The target is a B3 domain-containing protein from asterids.

Target sequence: MKKTLYYNFIPTKAEEEECKATATPYKPTWALVELRDVYPPPVFDPLNPWQIKKVLTPAEVGSGRIVLSHNETFHYVFKYWTTDMTHHVVMGQKKKNVLVRDVTDENNPTSYINEDMFFEQVDSDCEYYVLGCEELIRDRRLHAGDEIGLFWDMKTDAFQFKVLSRGP

Starting minibinder: GLTKKEKFETQILLHNIVKDEKLTQAEIDSLTEELIADMSPENKELVRNFVEFARAVRAGDVEKAKELGEKYGEKLRDVLN

This is the structural model for those sequences.
Amino acid sequence: MKKTLYYNFIPTKAEEEECKATATPYKPTWALVELRDVYPPPVFDPLNPWQIKKVLTPAEVGSGRIVLSHNETFHYVFKYWTTDMTHHVVMGQKKKNVLVRDVTDENNPTSYINEDMFFEQVDSDCEYYVLGCEELIRDRRLHAGDEIGLFWDMKTDAFQFKVLSRGP
Amino acid sequence: GLTKKEKFETQILLHNIVKDEKLTQAEIDSLTEELIADMSPENKELVRNFVEFARAVRAGDVEKAKELGEKYGEKLRDVLN
């Protein structure tokens, strides 16, 4: 097995939140790893695969666009994407049409693939991205306060989506 | 130093160089030059050095990666965070 020296310079979401809570900067580390382990497949909990969980805001519901942070996007989306897909969205600043599969009703999943389903960078400083999913939000009658789950599924090359709970 | 946008885009490029086995050397060169086009000469050199490190990691060249990690590792950490 070949080994390499890897510099972990992007914090996970958990590491980012810990740094914020303690008011300390993130300090990346070196690790000696086997080459095959530099970018392992994403670790899923098959009982709870929802790597991105969000309580929807009024702005997200009203716009039909779910907002993701830079760190969420890197760790849970771009790590699974090809270079061409990431370049299109980031450097090209273009919409990428994406398949979104709503599995809220596990017996009747719904697939969305059309002009309303896209991924896009929304600011020039690369801090925020959006998943455009207006038809899905409308079909599920989502409201502010509803909690949704989202993850990128490499097996289907799609976002998987679920309403995890309804707000008050 | 690098702007927040430049840091994020550099992080994405370095990640893709290491993980995307389909990239050619010419594509890596093109993506790098596109990224650094508007950077200062000092920052261009810095990012090119980070790319050289990522290439060594991509190649599985442990001795080269260790050499470049010792040479650039603190600077990479300081600049990208």

Every structure and binding effect here is a computer prediction, and none has been measured.

We begin with Asp20→Ala + Leu76→Val, which, from what the model says, likely diminishes binding severely. Binder Asp20, in the loop after the first helix, hydrogen-bonds to target Thr83, including its backbone, while Leu76, in the fourth helix, rests against target Tyr7. Alanine has no side chain able to make those bonds, and valine has a shorter reach than leucine. The model cannot place this variant reliably, and either mutation could be responsible. The starting design remains the running best.

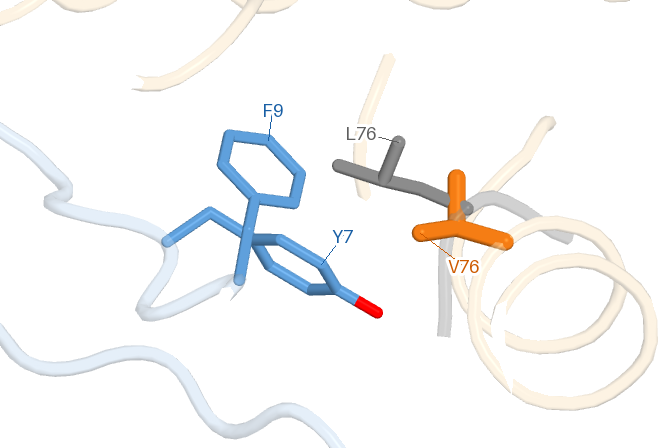
Leu76→Val beside target Tyr7 and Phe9, with the old side chain in gray, the new one in orange and target residues in blue. In every panel, a dashed line is a polar contact in that particular model; the description keeps to bonds found in a majority of the models.

Glu27→Arg + Phe53→Trp is predicted to improve binding greatly. Glu27, in the binder's second helix, has no lasting contact, whereas arginine forms a salt bridge with target Asp84. In the third helix, Phe53 lies against target Trp30, but the larger tryptophan settles on target Phe9. Binder Gln11 and Val57 gain contacts, while Leu35, Leu76 and Asn81 lose some. Charge pairing and a broader aromatic surface may both help, though we cannot divide the credit. We carry both mutations forward.

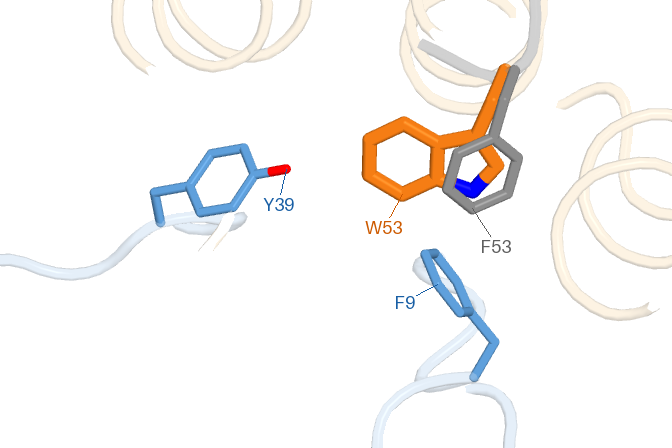
Phe53→Trp near target Phe9 and Tyr39, with the old binder laid onto the new pose.

For Lys5→His + Lys19→Glu, predicted affinity falls far below the running best. Both positions are in the binder's first helix. Lys5 touches target Ser124 and Asp125, and Lys19 donates hydrogen bonds to the backbone of target Lys79 and Trp81. Glutamate cannot donate those bonds and might be repelled by backbone carbonyls, but the variant has no dependable pose in which to check this, and His5 may contribute too. We keep neither.

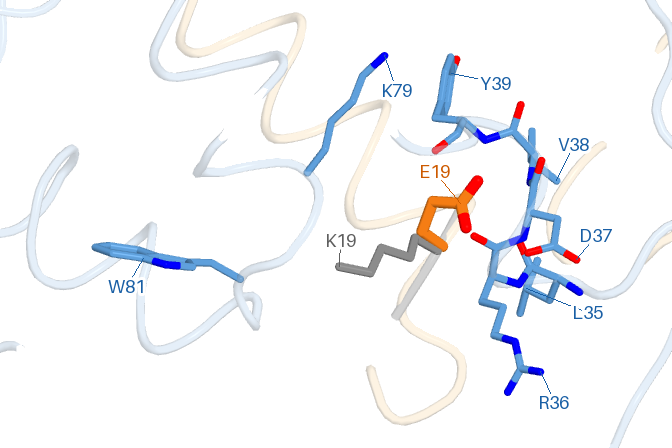
Lys19→Glu laid onto the earlier pose, near target Leu35 through Tyr39, Lys79 and Trp81.

According to the model, Val18→Tyr likely weakens binding sharply. Val18, in the binder's first helix, sits against target Tyr39, and with tyrosine there the model finds no convincing arrangement of the complex. A reasonable inference is that a compact hydrophobic side chain fits this spot and a long aromatic one crowds it. Valine stays.

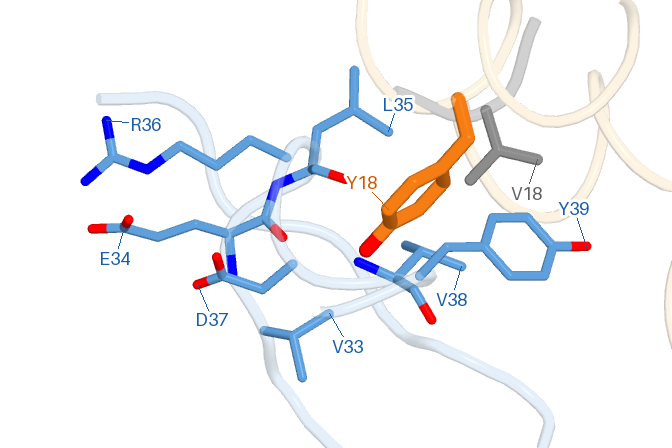
Val18→Tyr laid onto the earlier pose, beside target Val33 through Tyr39.

Glu9→Arg + Lys19→His is expected to improve binding. In the binder's first helix, Arg9 keeps glutamate's contacts with target Met91 and Cys126 and adds a hydrogen bond to the backbone of Val90. His19 gives up lysine's bonds to target Lys79 and Trp81, bonds instead to the backbone of Tyr39, and lies against Tyr39, Pro40 and Pro41. Arginine is a good donor for a backbone carbonyl, and a flat imidazole ring plausibly suits a tyrosine and proline surface. Binder Trp53 also reaches target Ile10. The pair shares the credit and joins the running best.

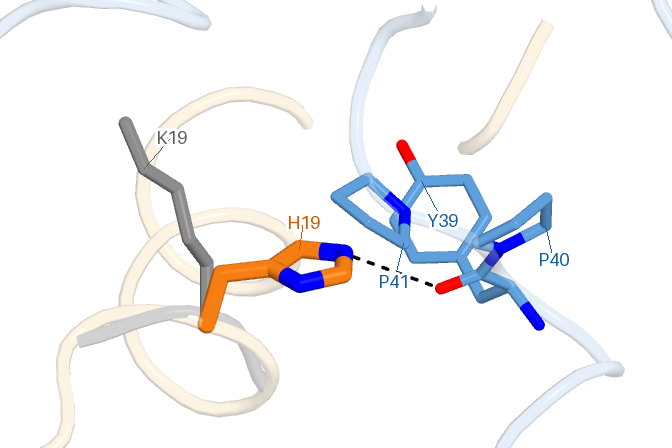
Lys19→His beside target Tyr39, Pro40 and Pro41, with the old binder laid onto the new pose.

With Arg9→Glu + Arg27→Glu, the computed affinity declines steeply from the running best. These reversions remove the binder arginines that bond to target Val90 and Asp84, and no reliable pose emerges. Added negative charge could be unwelcome near acidic target residues such as Asp84 and Asp125. Yet the starting design docks with both glutamates, so their cost seems to depend on the rest of the binder. Both arginines stay.

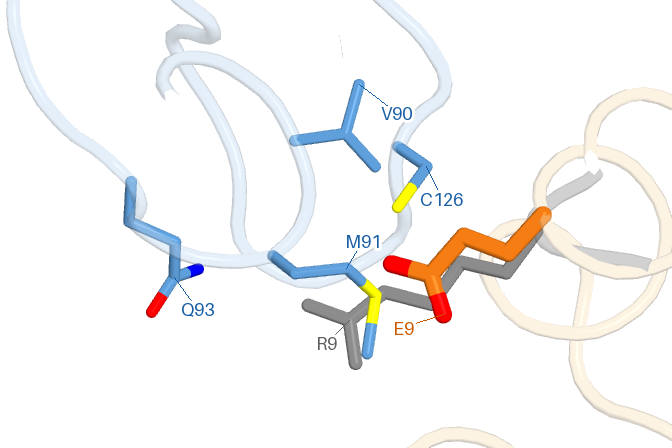
Arg9→Glu laid onto the earlier pose, near target Val90, Met91, Gln93 and Cys126.

From what the model says, Phe8→His likely has little effect on binding. In the binder's first helix, histidine covers the same target residues as phenylalanine, namely His70, Cys126 and Glu127, and adds a hydrogen bond to the Cys126 backbone. Binder Val18 and Trp53 meanwhile slip away from target Tyr39. Either ring seems to serve here, and the extra bond brings no net gain. We retain Phe8.

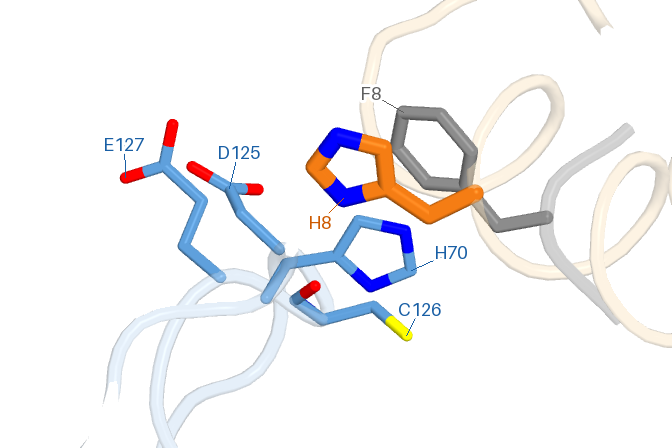
Phe8→His among target His70, Asp125, Cys126 and Glu127.

Arg9→Phe + Asn81→Trp is predicted to weaken binding. Binder Phe9 contacts target His87, Val90 and Met91 but loses arginine's backbone bond. At the binder's C-terminus, asparagine only grazes the target, while tryptophan meets target Pro11 and Tyr26 and bonds to the backbone of target Phe9. The pose moves, and binder Gln11 and Ile12 both lose contacts with target His70. The new rings may gain local contacts at the expense of the first helix's seating. We discard the pair.

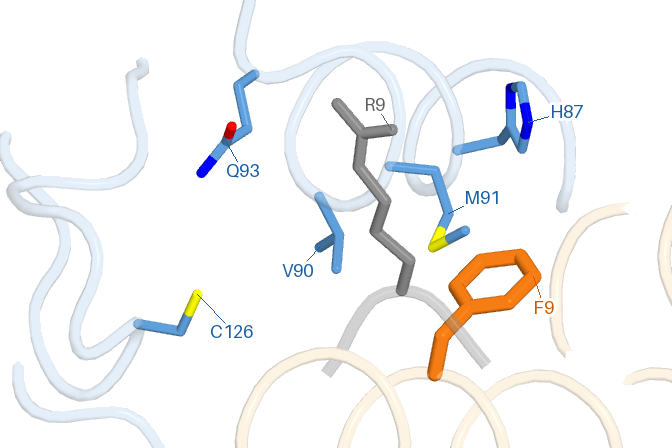
Arg9→Phe near target His87, Val90, Met91, Gln93 and Cys126.

For Glu34→Lys + Leu80→Pro, predicted affinity drops below the running best. Glu34, in the binder's second helix, hydrogen-bonds to target His87 and touches Met91. Leu80, in the fourth helix, lies against target Ile10 and Tyr39. Neither replacement holds a stable contact, and the binder shifts on the target. Lysine cannot stand in as a hydrogen-bond acceptor and proline tends to disrupt helices, so either could explain the decline. The running best is unchanged.

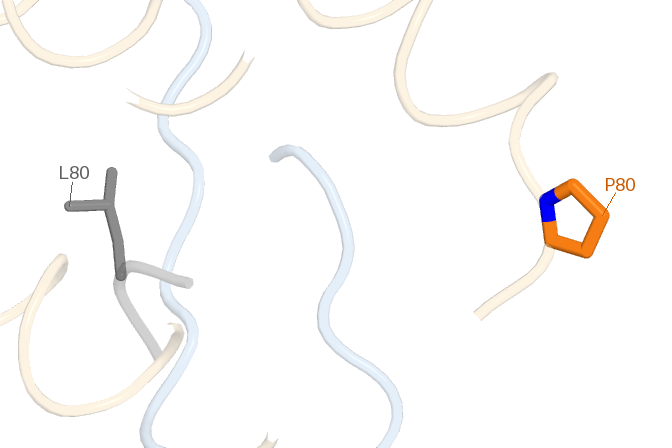
Leu80→Pro, with the old binder laid onto the new pose and no target residue close enough to draw.

The model suggests that Asp20→Tyr diminishes binding greatly. The tyrosine in this binder loop bonds to the backbone of target Lys79 and Trp81, but aspartate's bonds to Thr83 are gone. Binder Val18, His19 and Trp53 also lose interactions with target Tyr39. This mutation comes alone, and together with the earlier alanine variant it suggests that a short acceptor is needed to anchor the loop at the target helix carrying Thr83. We keep Asp20.

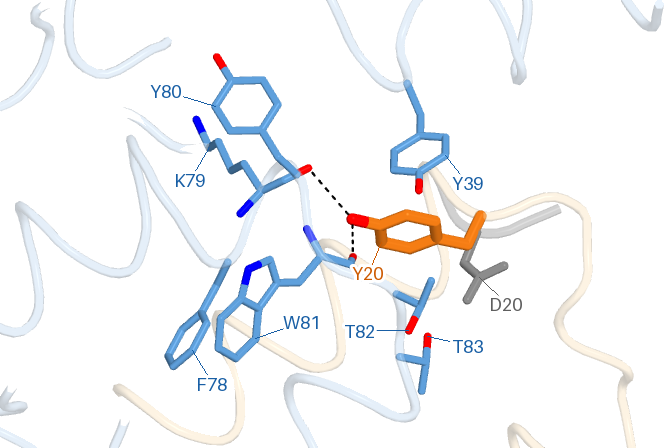
Asp20→Tyr near target Tyr39 and Phe78 through Thr83, with the old binder laid onto the new pose.

Arg27→Asp + Leu46→Asp has essentially no predicted effect on binding. Binder position 27 loses its salt bridge to target Asp84, and position 46, in the third helix, makes no lasting contact with either side chain. Binder Gln11 gains a bond to target Tyr39 and Lys66 reaches target Tyr7, while Val18 and Trp53 leave Tyr39. So the salt bridge looks dispensable here, which cautions us against crediting Arg27 with the earlier large gain. Neither mutation is adopted.

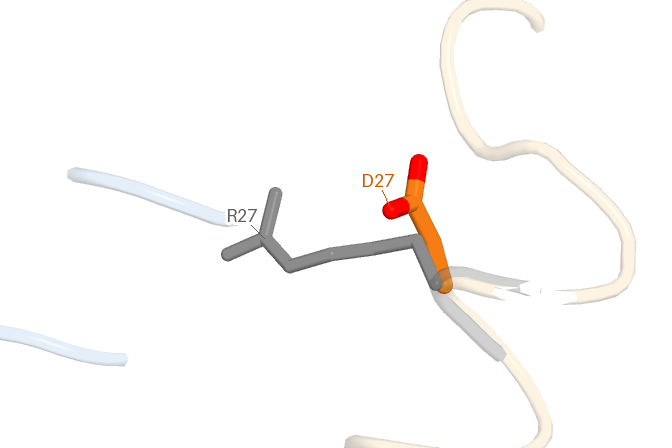
Arg27→Asp, with the old binder laid onto the new pose and no target residue within drawing range.

With Glu34→Trp + Ala65→Leu, the modelled affinity declines from the running best. Binder Trp34 spreads over target His87, Val90 and Met91 but lacks glutamate's hydrogen bond to His87. In the fourth helix, position 65 trades target Leu35 for Tyr6. Binder Arg9 also loses its hold on target Val90 and Met91, perhaps because the tryptophan competes for that surface. Extra bulk apparently fails to repay the lost polar contacts, and we leave both mutations behind.

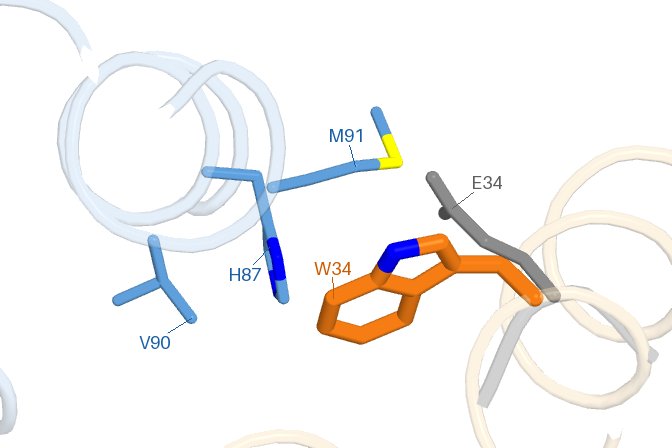
Glu34→Trp against target His87, Val90 and Met91, with the old binder laid onto the new pose.

Going by the model, Asn81→Arg likely leaves binding about the same. The binder's terminal asparagine only brushes the target, whereas arginine forms a salt bridge with target Glu16. An exposed ion pair at a mobile chain end may be worth little, since water competes for both charges. We stay with asparagine.

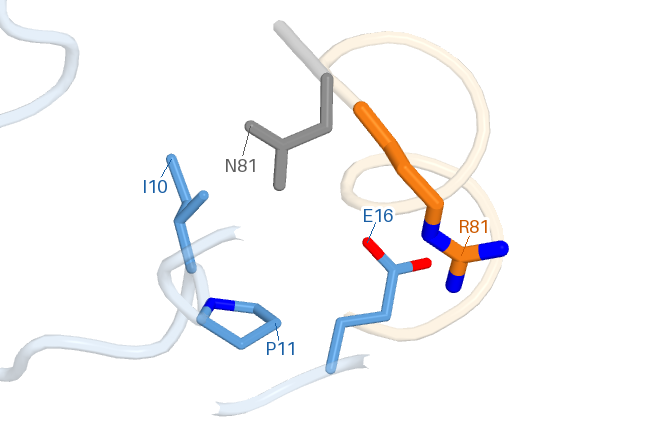
Asn81→Arg near target Ile10, Pro11 and Glu16.

Arg77→Lys is predicted to improve binding. In the binder's fourth helix, arginine lies against target Phe9 and Tyr26. Lysine keeps the Phe9 contact, adds Pro28 and hydrogen-bonds to the backbone of Tyr26, while nearby binder Glu74 gains a bond to target Tyr7. The charge is unchanged, so the benefit probably comes from shape, with the slimmer side chain fitting this loop better. Lys77 enters the running best.

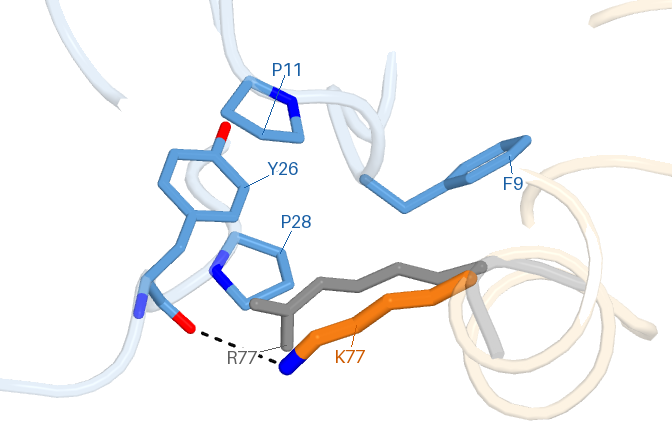
Arg77→Lys among target Phe9, Pro11, Tyr26 and Pro28.

For Leu14→Met + Ala65→Ser, predicted affinity falls short of the running best. Position 14, in the binder's first helix, only skims target Tyr39 with either residue. Ala65 touches target Leu35, and the more polar serine loses that contact. Further off, binder His15 loses its bond to the target Lys79 backbone, and His19 leaves Pro40 and Pro41. Serine may suit a leucine neighbor poorly, but the local contacts don't explain those distant losses. We take neither mutation.

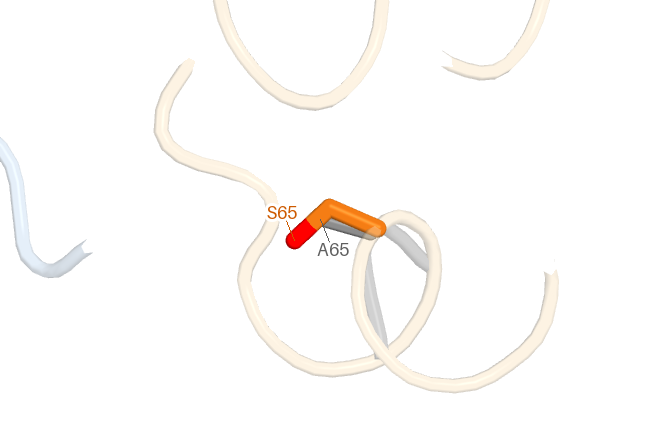
Ala65→Ser, with the old binder laid onto the new pose and no target residue near enough to show.

From what the model says, Phe8→Val + Glu34→Ala likely diminishes binding. Binder Val8 still touches target His70 and Cys126 but no longer reaches Glu127, and Ala34 abandons target His87 and Met91. New contacts from binder Ile12 and Asn16 evidently do not compensate. All three replacements of Glu34 lose the His87 bond and accompany a predicted decline, although each comes with a second mutation. This pair is dropped.

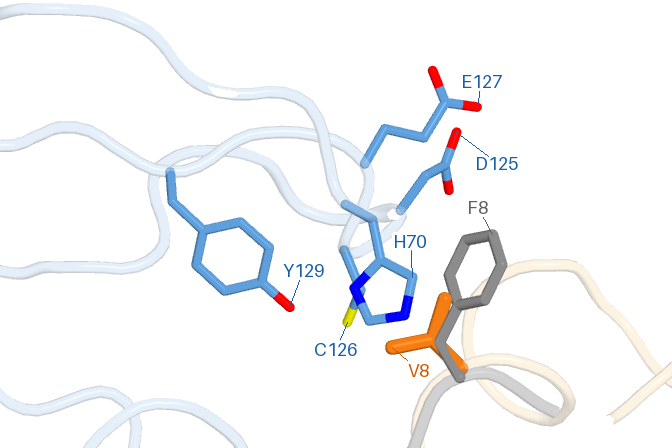
Phe8→Val near target His70, Asp125, Cys126, Glu127 and Tyr129.

The best design overall therefore carries Glu9→Arg + Lys19→His + Glu27→Arg + Phe53→Trp + Arg77→Lys. It is predicted to bind far better than the start, with a confidently modelled interface.

Final sequence: GLTKKEKFRTQILLHNIVHDEKLTQARIDSLTEELIADMSPENKELVRNFVEWARAVRAGDVEKAKELGEKYGEKLKDVLN

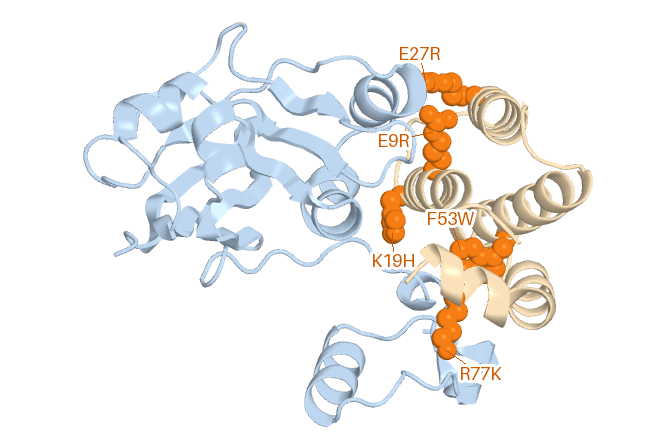
The whole final complex, with the target in pale blue, the binder in pale orange and side chains that differ from the start as orange spheres.

So what does this target want? The predictions favor a first binder helix that sets a ring at position 8 against target His70 and Cys126, and hydrophobic Ile12 against Phe74, Phe78 and Val90. Along that helix they favor compact Val18 and flat His19 at the target's Tyr39 loop, and Arg9 beside target Met91. They favor acceptors at binder positions 20 and 34, for target Thr83 and His87. Around target Phe9, they favor a large aromatic at binder position 53, lysine at 77 and leucine at 80, with small, nonpolar Ala65 by target Leu35. Only the preferences at 18, 20 and 77 rest on clear differences from single mutations, so the others are less certain.

The predictions argue against bulky aromatics at binder positions 18 and 20 and, more tentatively, against glutamate at 19, proline at 80 and replacing Glu34. Salt bridges from positions 27 and 81 appear optional, and added contacts seem to offer little when they unseat the first helix or cost the hydrogen bonds to target Thr83 and His87.